# Side-chain swaps in a minibinder against a TlpA family disulfide reductase

The target was a TlpA family protein disulfide reductase from a Campylobacterales bacterium.

Target sequence: MKKIIFTILLTLITTLNAETATNPHFTITDTTNSAINITDLKQGLLFNEYKGKAVLLIMFGHNCPPCREEMPELIELFKKNKDRLAIVAIEVQGYKTAQLAQFKKSEGINYTLISGEDNQKFVQHIFTRAGWQGQIPFLIAIDKNGEVKDIRAGLLGKETLKGFVDSLNR

Starting binder, 76 residues: MREEVREEALRLARRYLEEFRRYKEEHGATLDSFNDFLLAFMEELFERFSREDVREFLSSEDYSDFWYAMKKVLKQ

The site combined a helical patch bearing Pro65, Pro66 and Glu69 with loops around Gln135 and Leu155. Binder helix 2 lay along those loops, helix 3 reached the target's Asn63, and helix 4 covered the prolines. All structures and binding outcomes here were computed, and none was measured experimentally.

Every swap was made in the binder. Each variant was built from, and compared with, the best design so far, called the baseline.

## p.Leu39Ile + p.Met42Gln + p.Trp67Tyr

This variant came out far ahead in the prediction and became the baseline. In helix 2, Leu39 had touched the target's Gln135 and Ala153, whereas Ile39 met Ala153 and Gly154. Gln42 preserved methionine's contact with target Gln135 and added a hydrogen bond to the backbone of Ile136. In helix 4, Tyr67 covered the target prolines as tryptophan had, but hydrogen-bonded to Glu69 instead of merely touching it.

The binder's Asn35 and Glu43 also gained hydrogen bonds, to the target's Ala153 backbone and Gln135 respectively. Adding polar partners while retaining most of the packing plausibly explained the gain, although no single swap could be credited.

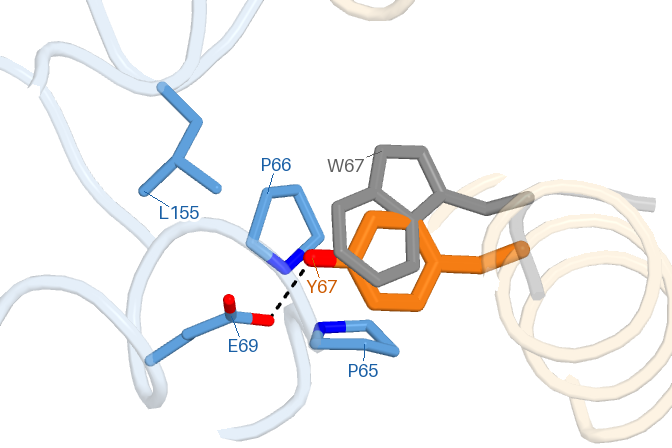
The p.Trp67Tyr swap beside target Pro65, Pro66 and Glu69, with the old side chain gray, the new one orange and target residues blue. Each close-up shows one of several predicted models, with close polar atoms joined by dashes; the text goes by what most predictions agree on, which may be fewer bonds.

## p.Ile39Asp + p.Glu43Ala + p.Tyr67Asn

The modelled interface deteriorated sharply, and the binder could not be placed reliably. Aspartate put a charge where Ile39 had met the target's Ala153 and Gly154, alanine could not reproduce Glu43's hydrogen bond to Gln135, and asparagine removed the ring over the prolines. Any of these might have been costly.

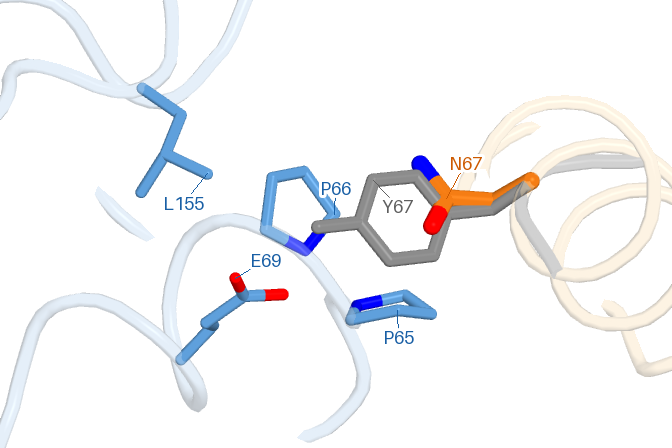
The p.Tyr67Asn swap, overlaid on the baseline pose, near target Pro65, Pro66 and Glu69.

## p.Arg51Trp + p.Ser59Tyr

These helix 3 swaps left the variant far behind in the prediction. Arg51 had rested against target Phe127, while Trp51 met Trp132 instead. Tyr59 kept serine's backbone hydrogen bond to target Asn63 and added packing against His62 and Asn63. Binder Phe46 lost touch with target Gln135, but the contacts did not clearly explain so large a decline.

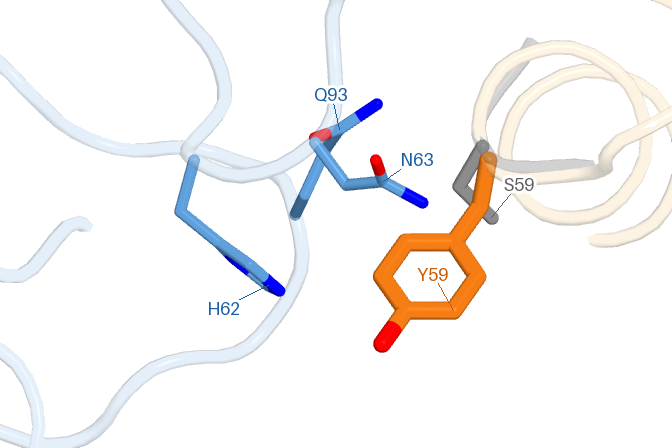
The p.Ser59Tyr swap with target His62, Asn63 and Gln93.

## p.Glu43Pro + p.Tyr63Leu

The prediction put this pair well behind, with no dependable binding arrangement. Glu43 had hydrogen-bonded to target Gln135, and the binder's Tyr63 had leaned on target Pro65. Proline lacks the amide hydrogen needed for regular helical bonding and may have distorted helix 2, while leucine offered Pro65 no aromatic face.

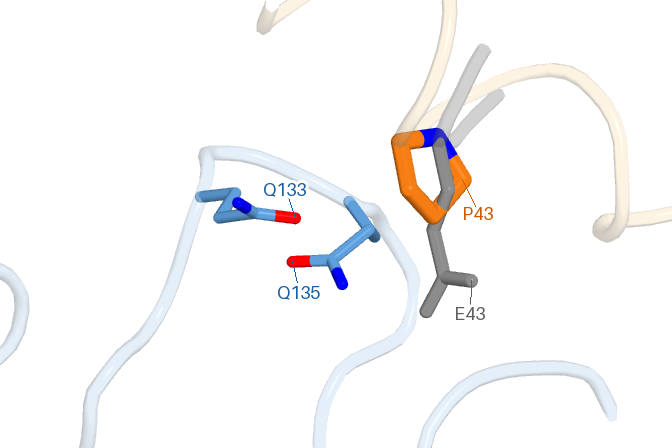
The p.Glu43Pro swap near target Gln133 and Gln135.

## p.Ile39Tyr + p.Phe46Ile

Here the modelled interface deteriorated greatly. Tyr39 touched the target's Gln135 and Ala153, giving up isoleucine's contact with Gly154. Ile46 still met target Gln133 and Gly134 but, unlike phenylalanine, missed Gln135. Binder Asn35 also lost its bond to the Ala153 backbone, and Leu38 left Pro66. A ring at position 39 may have been too bulky to let helix 2 sit closely.

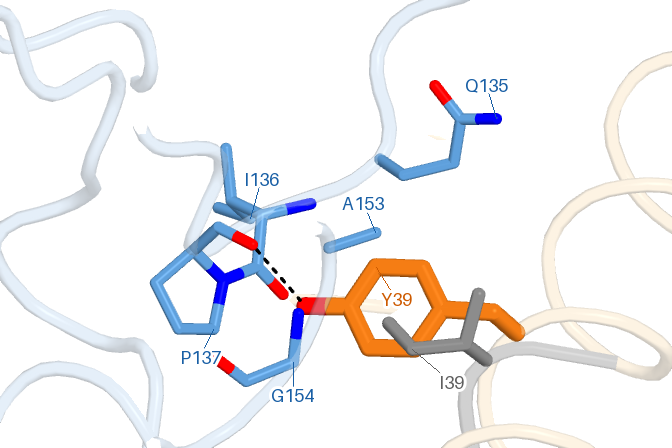
The p.Ile39Tyr swap among target Gln135, Ala153 and Gly154.

## p.Tyr67Lys + p.Tyr68Ile

This variant fell far behind in the prediction, and its placement was uncertain. Both tyrosines had contacted target Pro65, with Tyr67 also reaching Pro66 and bonding to Glu69. Lysine could in principle pair with that glutamate, but neither replacement offered the flat aromatic surface that packs well against proline rings.

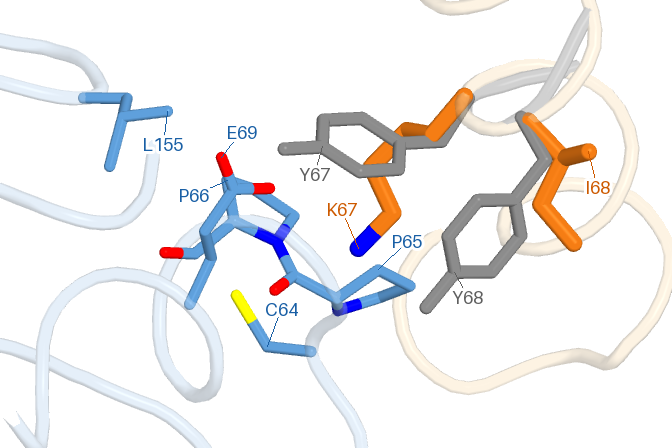
The p.Tyr67Lys and p.Tyr68Ile swaps, superimposed on the baseline pose, beside target Pro65, Pro66 and Glu69.

## p.Glu43Leu + p.Arg51Tyr

The modelled interface improved, and this variant became the baseline, carrying the first three swaps with it. Leu43 traded glutamate's hydrogen bond for packing against the target's Gln133 and Gln135. Tyr51 maintained arginine's contact with target Phe127 and extended to Gly134. Elsewhere, binder Arg55 gained a hydrogen bond to the target's Val92 backbone and Leu31 reached Leu156, while Asn35 lost its bond to Ala153.

Glutamine side chains have nonpolar stems, and glycine leaves the backbone exposed. Covering such surfaces may have been worth more than the lost hydrogen bonds.

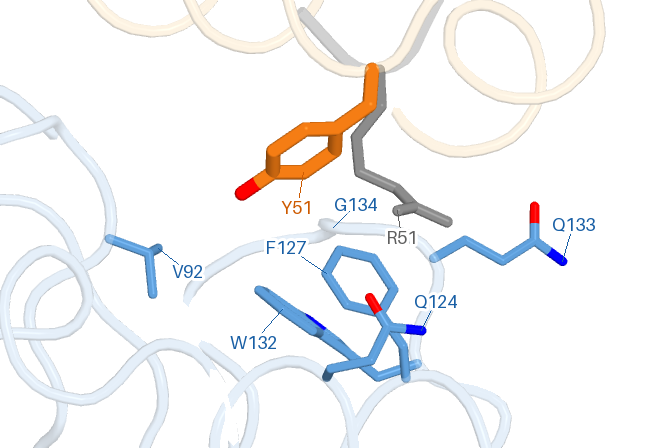
The p.Arg51Tyr swap with target Phe127, Trp132 and Gly134.

## p.Ser59Tyr + p.Tyr67Trp

A steep deterioration of the modelled interface followed, leaving no trustworthy pose. Ser59 had bonded to target Asn63 through its backbone, and Tyr67 to Glu69 through its side chain. Tryptophan had been accommodated at position 67 in the starting design, whereas Tyr59 had now appeared in both this setback and an earlier one. That cast suspicion on bulk at position 59 without isolating it.

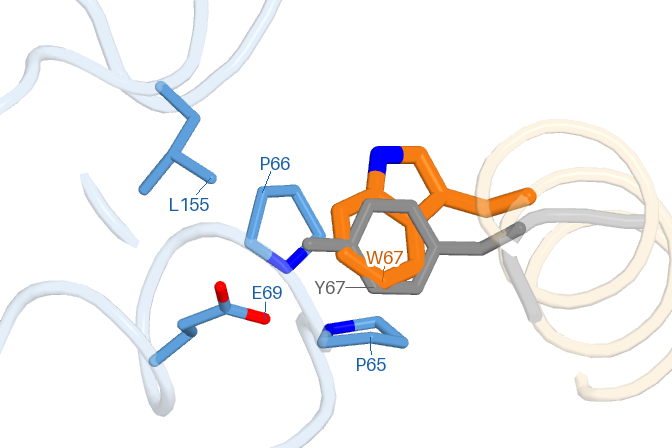
The p.Tyr67Trp swap near target Pro65, Pro66 and Glu69.

## p.Leu31Tyr + p.Arg55Val + p.Tyr67Ile

In the prediction this combination came out far behind and could not be positioned with confidence. Tyrosine enlarged the residue that had nestled against the target's Leu155 and Leu156. Valine could reproduce neither Arg55's salt bridge to target Glu117 nor its side-chain reach toward Val92 and Gln93. Isoleucine removed the ring and hydroxyl facing the proline patch. With all three interface helices altered, the cause remained unresolved.

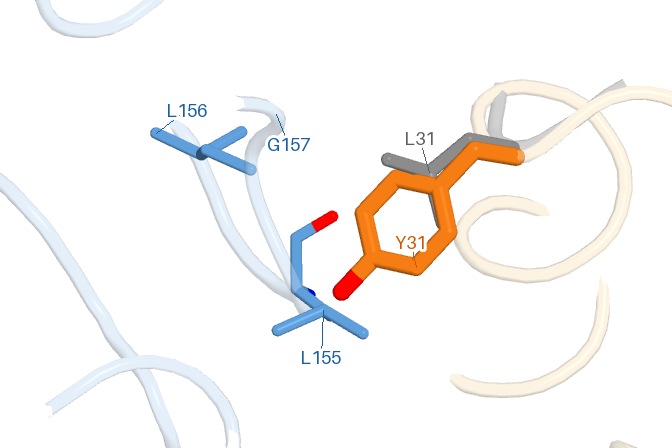
The p.Leu31Tyr swap, laid over the baseline pose, beside target Leu155, Leu156 and Gly157.

## p.Gln42Tyr + p.Tyr68Trp

The modelled interface deteriorated substantially. Like glutamine, Tyr42 touched target Gln135 and bonded to the Ile136 backbone, while Trp68 kept the Pro65 contact and added Glu69. Binder Ser59 even gained a bond to target Gln93. However, the binder's Leu38, Ile39 and Leu43 lost contact with Pro66, Gly154 and Gln135 respectively. The larger side chains may have preserved their own interactions at the expense of packing along helix 2.

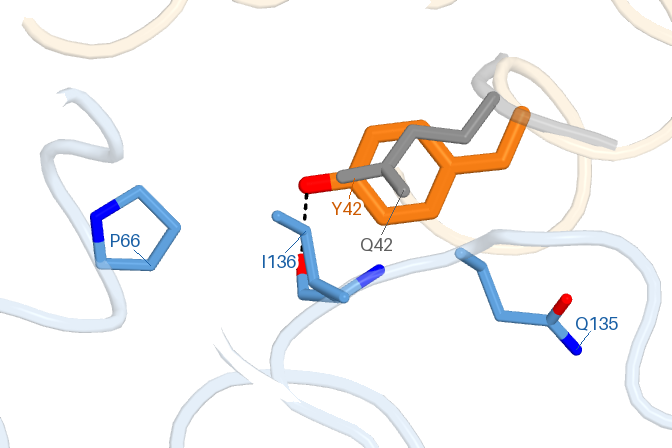
The p.Gln42Tyr swap with target Pro66, Gln135 and Ile136.

## p.Asn35Asp + p.Tyr67Ala

This pair finished far behind in the prediction, and the binder shifted on the target. Asp35 retained asparagine's contacts with target Gly154 and Leu155, including the backbone hydrogen bond, and added Pro66. Ala67 touched only Pro65, losing Pro66 and Glu69. Binder Phe34 moved against the prolines, while Ile39 left target Ala153 and Arg55 lost its bond to Val92. The space vacated by tyrosine may have encouraged the shift, though the new charge could also have contributed.

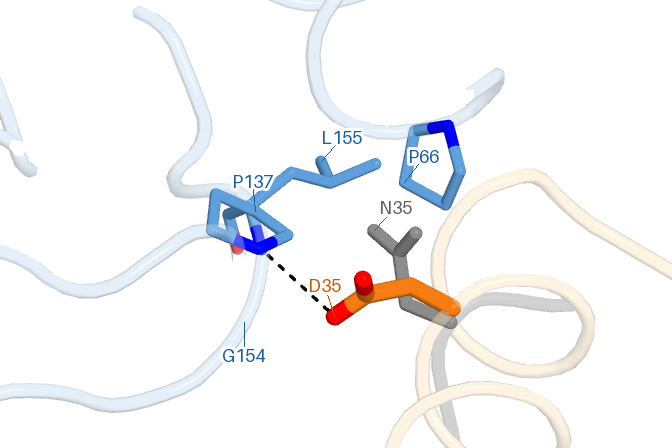
The p.Asn35Asp swap, with the earlier binder superimposed on the new pose, near target Pro66, Gly154 and Leu155.

## p.Leu58Met + p.Lys71Gln

The modelled interface was essentially unchanged in quality, so the baseline was retained. Leu58 had only grazed the target's Asn63 and Gln93, whereas Met58 settled against Ile136. Gln71 replaced lysine's salt bridge to target Glu69 with a hydrogen bond, and binder Tyr51 lost contact with Gly134. Either both swaps were tolerated or their effects offset each other.

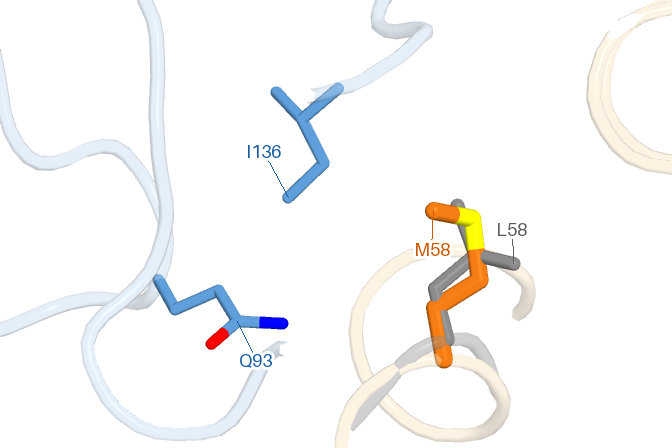
The p.Leu58Met swap with target Gln93 and Ile136.

## p.Ile39Trp + p.Tyr51Met + p.Tyr67Ile

The prediction placed this variant far behind, without a credible docking arrangement. Tryptophan demanded much more room where Ile39 had fitted against the target's Gln135, Ala153 and Gly154. The other swaps removed the rings facing Phe127 and the prolines, along with the hydroxyl that bonded to Glu69. Crowding in one place and lost coverage in others were plausible causes.

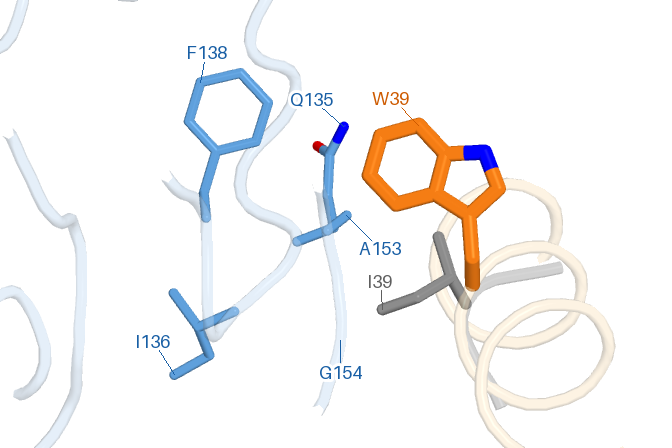
The p.Ile39Trp swap, overlaid on the baseline pose, among target Gln135, Ala153 and Gly154.

## p.Tyr51Arg + p.Tyr67Trp

Restoring these two starting residues made the modelled interface deteriorate, plainly but not drastically. Arg51 kept target Phe127 and bonded to the Gln133 backbone, but lost Gly134. Trp67 covered the target prolines and reached Leu155, yet made no hydrogen bond to Glu69, and binder Tyr68 lost touch with Pro65. The result supported the tyrosines as a pair without separating their contributions.

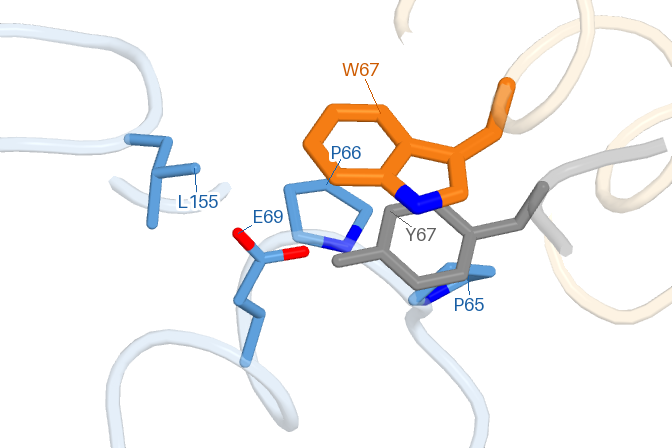
The p.Tyr67Trp swap beside target Pro65, Pro66, Glu69 and Leu155.

## p.Gln42Val + p.Lys71Tyr

This variant trailed by a wide margin in the prediction, and its binding position was unresolved. Valine could not supply Gln42's side-chain hydrogen bond to the target's Ile136 backbone, and tyrosine could not form Lys71's salt bridge with Glu69. Since the Gln71 variant had held level without that bridge, the change at position 42 or the bulk of Tyr71 seemed a likelier cause than lost charge.

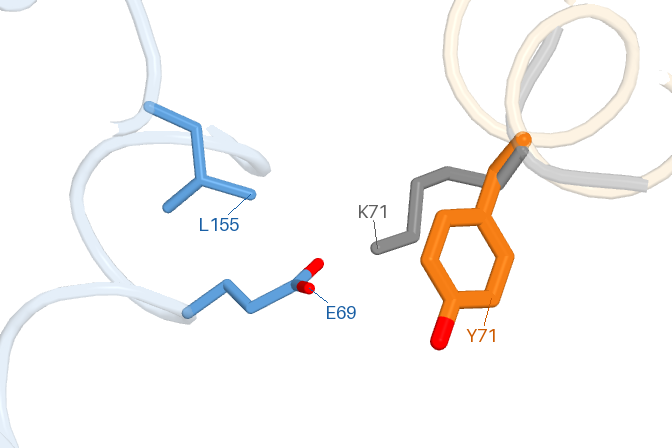
The p.Lys71Tyr swap, superimposed on the baseline pose, near target Glu69 and Leu155.

## p.Gln42Asn + p.Phe46Trp

With these swaps the modelled interface deteriorated severely, and no reliable pose emerged. Asparagine retained Gln42's amide but was one methylene shorter, perhaps too short to reach the target's Ile136 backbone. Tryptophan may also have crowded the space where Phe46 had lain against target Gln133 and Gly134.

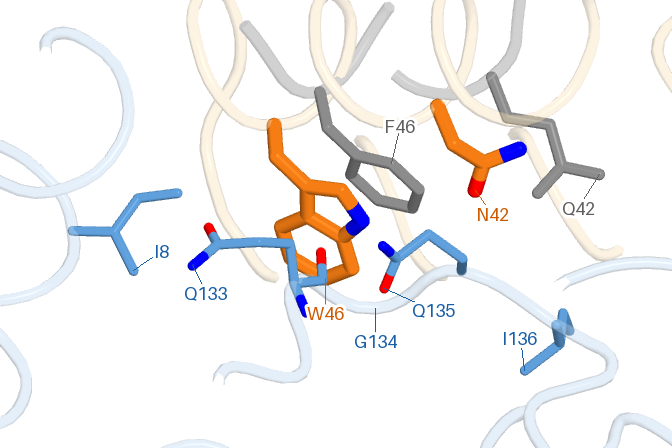
The p.Phe46Trp and p.Gln42Asn swaps with target Gln133, Gly134, Gln135 and Ile136.

## What the predictions favored at this site

The best design overall carried p.Leu39Ile + p.Met42Gln + p.Glu43Leu + p.Arg51Tyr + p.Trp67Tyr. It came out far ahead of the starting binder in the prediction, with a confidently modelled interface.

Final sequence: MREEVREEALRLARRYLEEFRRYKEEHGATLDSFNDFLIAFQLELFERFSYEDVREFLSSEDYSDFYYAMKKVLKQ

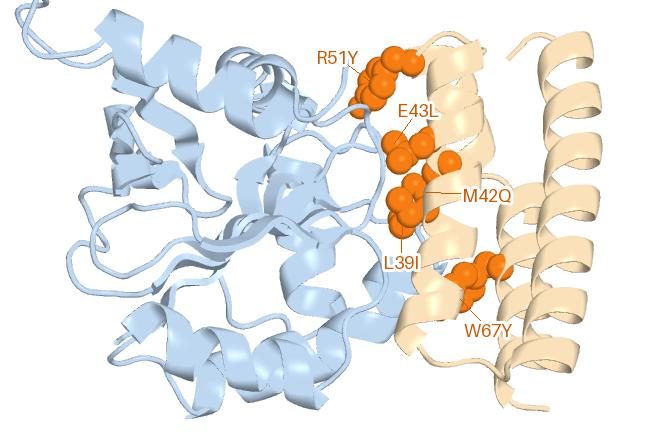
The final complex, with the target pale blue, the binder pale orange and side chains differing from the start shown as orange spheres.

Because swaps were always combined, preferences at individual positions remained inferences. Along binder helix 2, the predictions favored a compact hydrophobic residue at 39 against the target's Ala153 and Gly154, and glutamine at 42 to reach the Ile136 backbone. Leu43 and Phe46 covered the target's Gln133 to Gln135 loop, while Leu31 and Asn35 held Leu155 through packing and a backbone hydrogen bond.

In helix 3, the favored arrangement had Tyr51 against target Phe127, Arg55 paired with Glu117, and a small serine at 59. In helix 4, it had tyrosines at 63, 67 and 68 around the target prolines, with Tyr67 also bonding to Glu69. Lysine or glutamine at 71 appeared able to partner the same glutamate.

The predictions argued against rings or charge at 39, shorter or bulkier replacements at 42, proline within helix 2, tyrosine at 59, and loss of aromatic cover over the prolines. They favored side chains that suited their patch of the target while leaving neighboring contacts largely intact.